Reshaping a nanobody against a DUF6673 domain-containing protein

The target, a DUF6673 domain-containing protein: MNIFDKEFAFSSLNANDIERLEQAKAKLEKAEEAERQRAQQTPNMSYAEGIRGQCRIVEAFVDDVLGEGSAAALGLDGNDLGKALTVMTELTRAANQEKQKFDPSLLAPQLNREQRRKAKRRRHHG

The starting nanobody, numbered sequentially like the target: DVQLVESGGGLVQPGGSLRLSCAASESAFSSIFMAWYRQGPGEQRELVAVIDTYGVASYADSVKGRFTISRDNAKNMVYLLMSNLRPEDTAVYYCNRFFREPWGQGTQVTVSS

The structures and the effects of every change are computed predictions, not measurements.

Problem: Up, down or flat: how does F33Y/Y54R/V56T/R100S affect predicted binding?

Solution: Down, with no reliable pose. In the starting nanobody, F33 touches target Q54, V58, L85 and M88, Y54 lies against target Y47, G50 and I51, and R100 forms a salt bridge with target E32. Adding polarity at greasy contacts while removing that bridge may be too much. The start remains the working design.

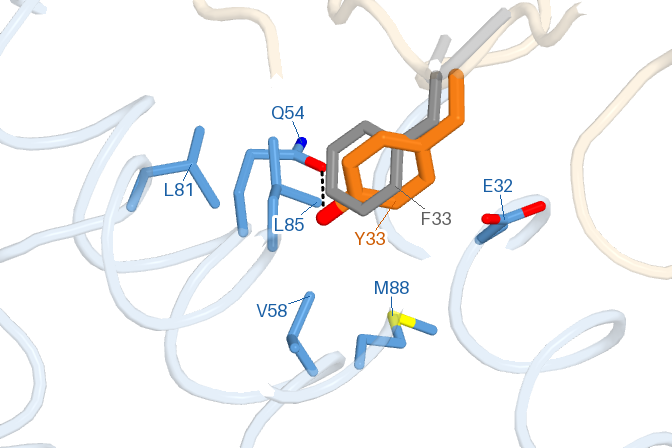
F33Y near target V58, L85 and M88, with the old side chain gray, the new one orange and target residues blue. Here and below, any dashes link polar atoms that lie close in one sampled model; only those that persist from model to model count as bonds in the text.

Problem: With S31H/Y54Q/S58T/F99S, is the binder predicted to become less sticky?

Solution: Yes, less sticky, and its placement is uncertain. The mutant gives up the Y54 ring and the CDR3 ring of F99, which rests on target K25 and F61. Lost hydrophobic packing is a plausible cause, though no change is isolated. We keep the start.

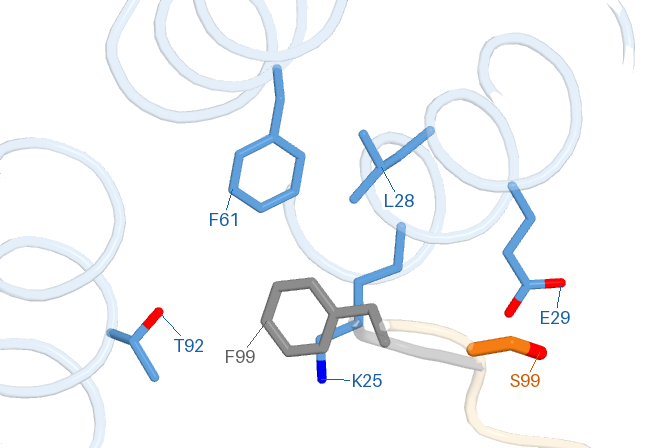
F99S, overlaid on the earlier pose, near target K25 and F61.

Problem: If we make S30R/Y59H, do we lose predicted affinity?

Solution: No, we gain a lot. In CDR1, S30 has no stable contact, whereas R30 pairs with target E33 and packs against target R36 despite their shared charge. H59, like the tyrosine, only grazes target T89. The pose also shifts, letting binder S31 and the I32 backbone hydrogen-bond to target E32, so the gain may reflect a better seated loop. This becomes the working design.

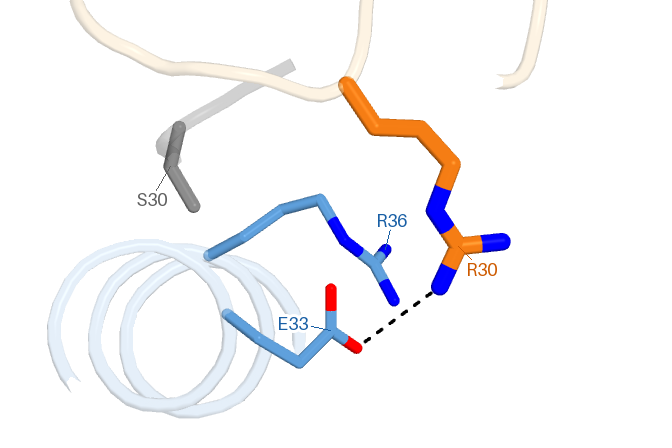
S30R near target E33 and R36, with the old binder overlaid on the new pose.

Problem: Is Y54L/F98Y likely to make the binder stickier?

Solution: No, likely unchanged. Leucine at CDR2 position 54 still covers target Y47, I51 and Q54, though not G50, suggesting that a ring is optional. Y98 keeps the phenylalanine's contacts with target L28, F61 and M88 and adds hydrogen bonds to target T92 and the M88 backbone. Neither change is kept.

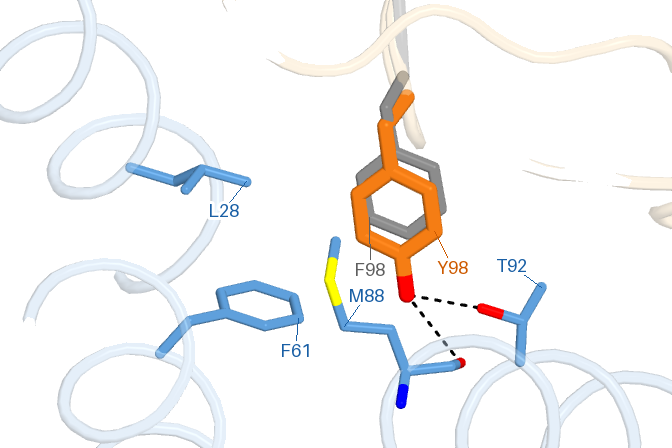
F98Y among target L28, F61, M88 and T92.

Problem: Is F29A/V56I predicted to bind worse than the working design?

Solution: No, it is about equivalent. Binder position 29 has no lasting contact either way, and I56 meets target L81 and L85 just as valine does. The bridge from R30 to target E33 disappears, hinting that it is dispensable. The working design stands.

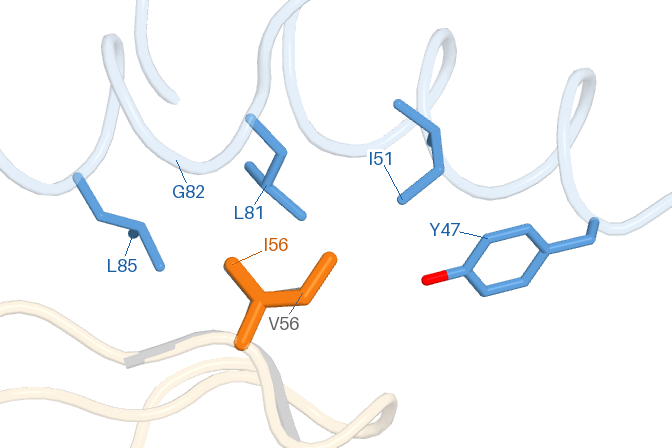
V56I near target L81 and L85.

Problem: How does S31D/I32L/Y54N/V56A stack up against the working design on predicted binding?

Solution: Far behind, without a dependable pose. S31 hydrogen-bonds to target E32, so aspartate there could repel its partner. I32, which sits against target E32, E35 and Q54, changes shape, while N54 and A56 shrink CDR2's hydrophobic surface. Any of these could contribute, and all are dropped.

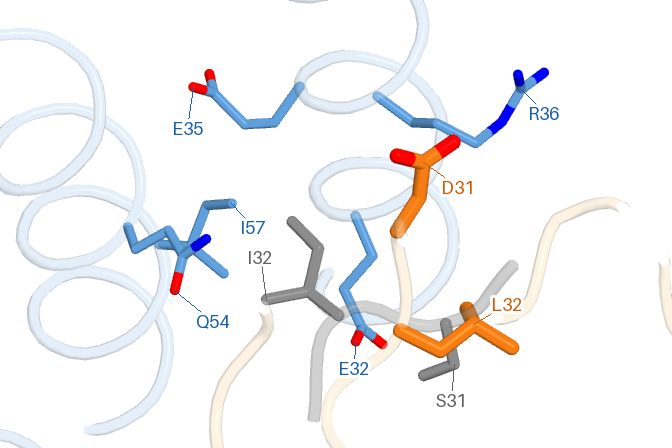
I32L/S31D, overlaid on the earlier pose, near target E32, E35 and R36.

Problem: Does I32R/Y54V/F98P/F99A send predicted binding up, down or nowhere?

Solution: Sharply down, and no convincing complex emerges. Binder F98 and F99 together cover target L21, K25, L28, F61, M88 and T92. Proline and alanine probably cannot fill that space, although the bulky charge at 32 and smaller side chain at 54 may also hurt. We discard the mutant.

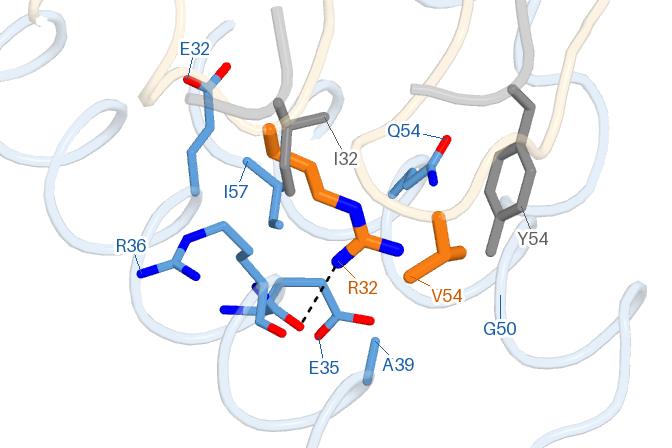
I32R/Y54V near target E32, E35, G50 and Q54.

Problem: With R97Q/F98Y, should we expect a less sticky binder?

Solution: No, about equally sticky. Neither residue at binder position 97 holds a steady contact. Y98 again hydrogen-bonds to target T92 and the M88 backbone, but loses touch with target F61. Extra hydrogen bonds need not pay, perhaps because the hydroxyl must first shed water. Nothing is carried forward.

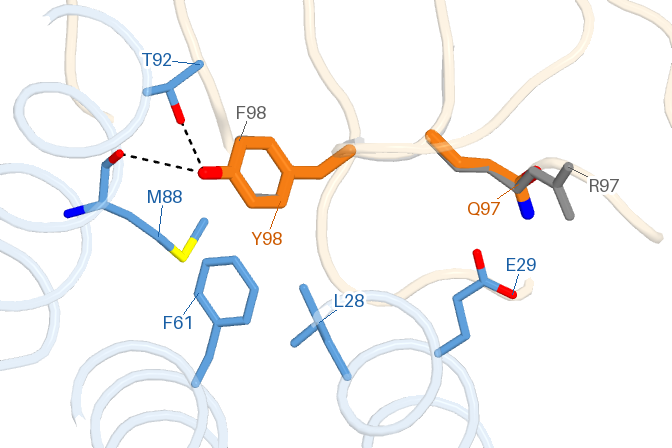
F98Y/R97Q near target L28, E29, M88 and T92.

Problem: Does R30Q/F33M cost us predicted affinity?

Solution: No, it is roughly kept. Q30 lets go of target E33 and R36, while binder R97 picks up a salt bridge with target E32. M33 retains target V58 and M88 and trades L85 for L28, suggesting that flexible, greasy methionine can stand in for the ring. We stay with R30 and F33.

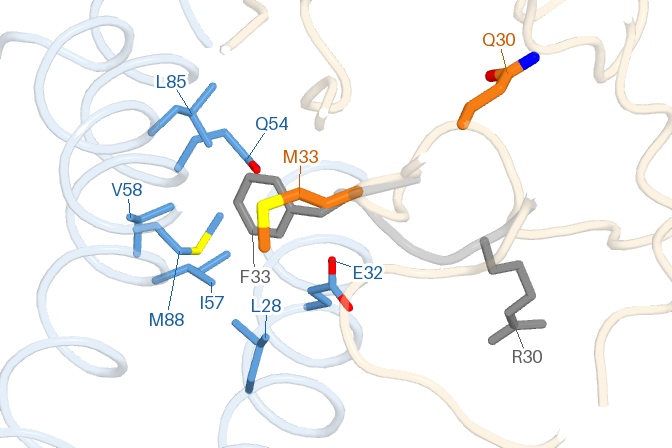
F33M/R30Q near target L28, E32, V58 and M88.

Problem: Is D52S/T53S likely to make the binder stickier?

Solution: Yes, likely stickier. D52 presses against target Q54 and L81, whereas S52 hydrogen-bonds to that glutamine, as position 53 does before and after. Binder S58 also gains a hydrogen bond to target T86. Small, neutral side chains may suit this partly greasy spot better. Both serines enter the working design.

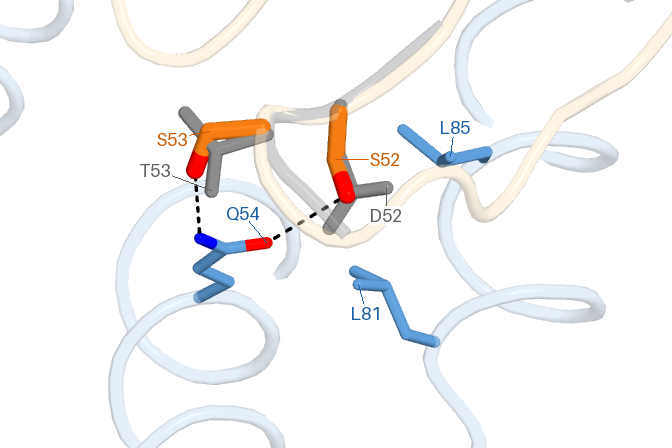
D52S/T53S near target Q54, L81 and L85.

Problem: Is S52D/Y54D a worse predicted binder than the working design?

Solution: Yes, much worse. D52 still hydrogen-bonds to target Q54, but D54 touches only target Y47, abandoning G50, I51 and Q54. Since earlier designs accommodate D52, the likelier culprit is the short, charged side chain on position 54's hydrophobic patch. Both changes are rejected.

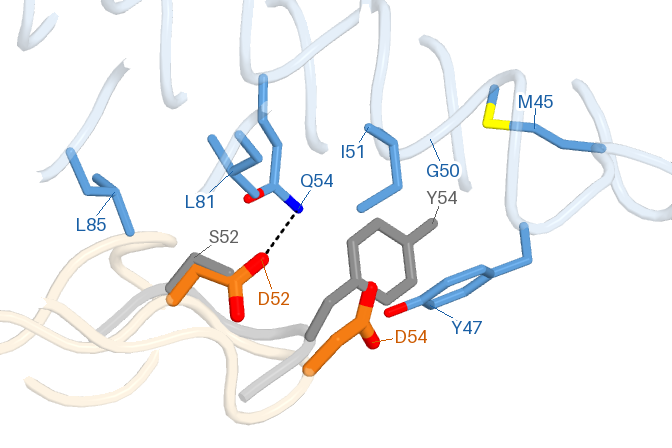
Y54D/S52D near target Y47, G50, I51 and Q54.

Problem: How does F98N/R100N compare with the working design on predicted binding?

Solution: It falls behind. N98 keeps target L28 but no longer reaches F61 or M88. N100 merely brushes target E29, where arginine bridges to both E29 and E32. CDR3 thus loses packing and charge pairing together, and either could matter. The working design holds.

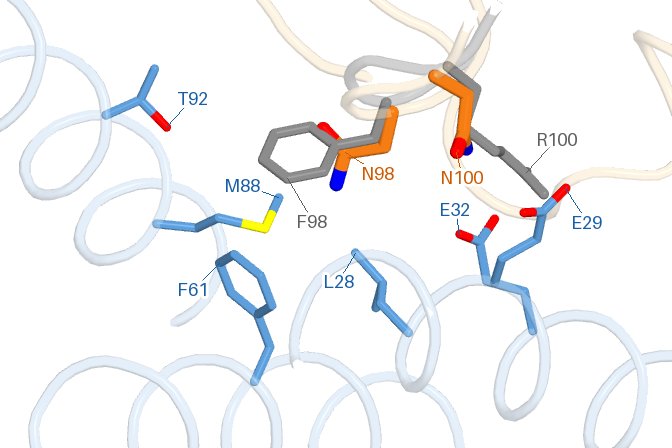
F98N/R100N near target L28, E29, E32, F61 and M88.

Problem: Up, down or flat: what does F33R/Y54R do to predicted binding?

Solution: Far down, with no trustworthy pose. F33 sits against target I57, V58 and L85, and Y54 against target Y47 and I51. Arginines would presumably bury charge on these nonpolar surfaces, so both rings stay.

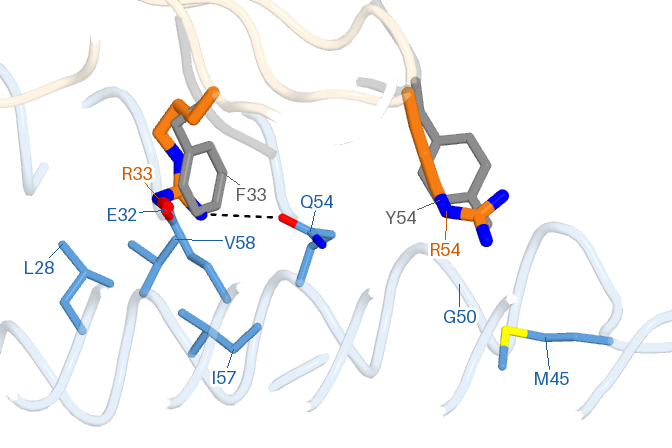
F33R/Y54R near target E32, G50, Q54, I57 and V58.

Problem: With H59N/R100G, does the modelled binder become less sticky?

Solution: No, about equally sticky. Binder position 59 still only skims target T89. Glycine erases R100's salt bridges, but binder R97 now pairs with target E29, possibly compensating. That points to F98N as the likelier problem in F98N/R100N. We adopt neither change.

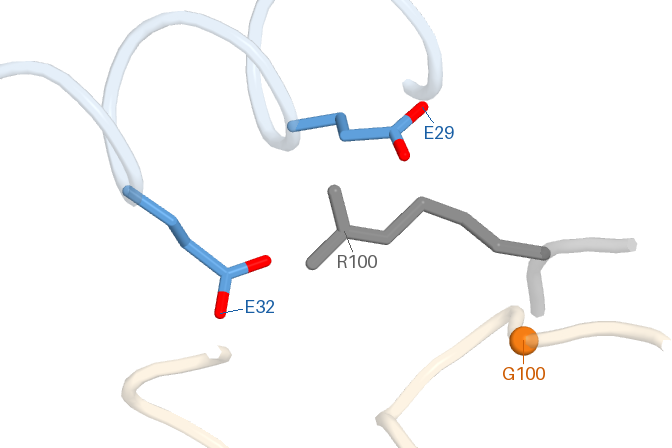
R100G near target E29 and E32.

Problem: If we make F33L/S58E, do we lose predicted affinity?

Solution: Yes, it falls. L33 keeps the backbone hydrogen bond to target E32 and touches M88, but leaves I57, V58 and L85. E58 lies against target L85 and T86 without the serine's hydrogen bonds to T86 and T89. Poorer filling and lost bonds may both count, and the mutant is set aside.

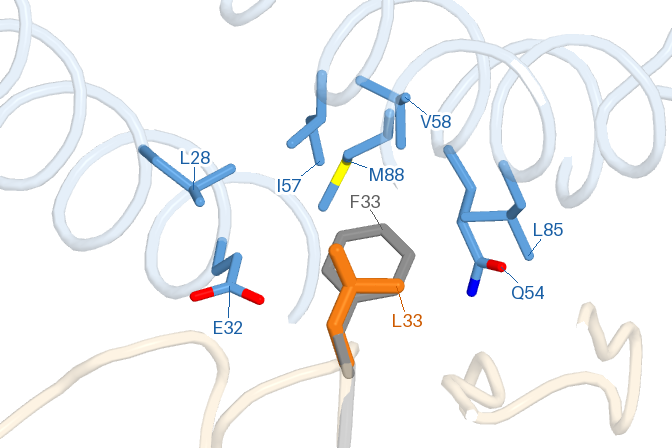
F33L near target I57, V58, L85 and M88.

Problem: Is Y54L/V56I/F98Y/F99M likely to make the binder stickier?

Solution: Yes, likely stickier. L54 keeps the tyrosine's partners, and I56 swaps target L85 for I51 while holding L81. Y98 adds a hydrogen bond to target T92, M99 trades that threonine for target F61 while keeping K25, and framework Q44 now meets target Q100. Y54L, V56I and F98Y appeared in level mutants earlier, so the gain could come from F99M, the combination or the new serine background. All are kept.

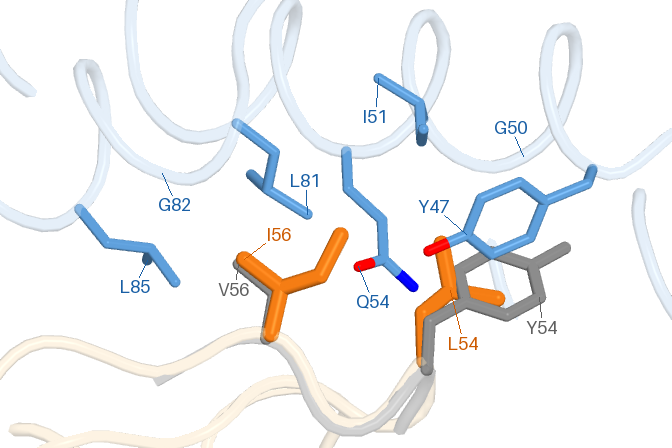
Y54L/V56I near target Y47, G50, I51, Q54 and L81.

That mutant is the best overall, with a confidently modelled interface and far better predicted binding than the start: DVQLVESGGGLVQPGGSLRLSCAASESAFRSIFMAWYRQGPGEQRELVAVISSLGIASHADSVKGRFTISRDNAKNMVYLLMSNLRPEDTAVYYCNRYMREPWGQGTQVTVSS

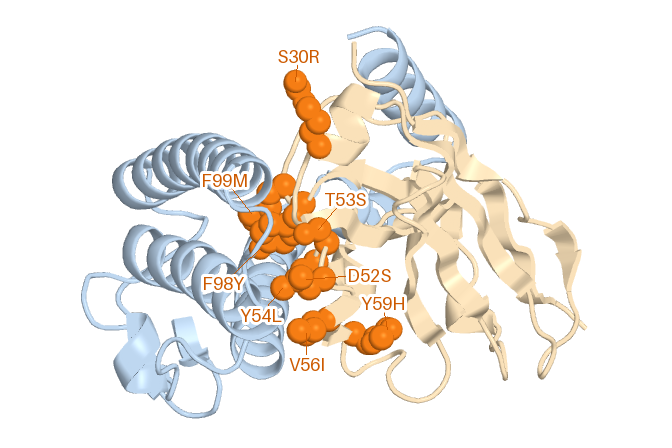
The final complex, with the target pale blue, the binder pale orange and side chains that differ from the start as orange spheres.

The predictions favor hydrophobic coverage of this target's helices. Binder position 33 suits phenylalanine or methionine near target V58, and 54 suits tyrosine or leucine against target Y47 and I51, with valine or isoleucine at 56 beside target L81. In CDR3, they favor phenylalanine or tyrosine at 98 for target L28, F61 and M88, and phenylalanine or methionine at 99 for target K25.

Around that core, they favor serines at binder 52 and 53 for target Q54, serine at 58 for target T86 and T89, and a CDR1 backbone that hydrogen-bonds to target E32. The arginines at binder 30 and 100 appear replaceable. What to avoid, judging from mutants that all combine changes, is charge at binder 33 or 54 and small or strongly polar side chains at 54, 98 or 99.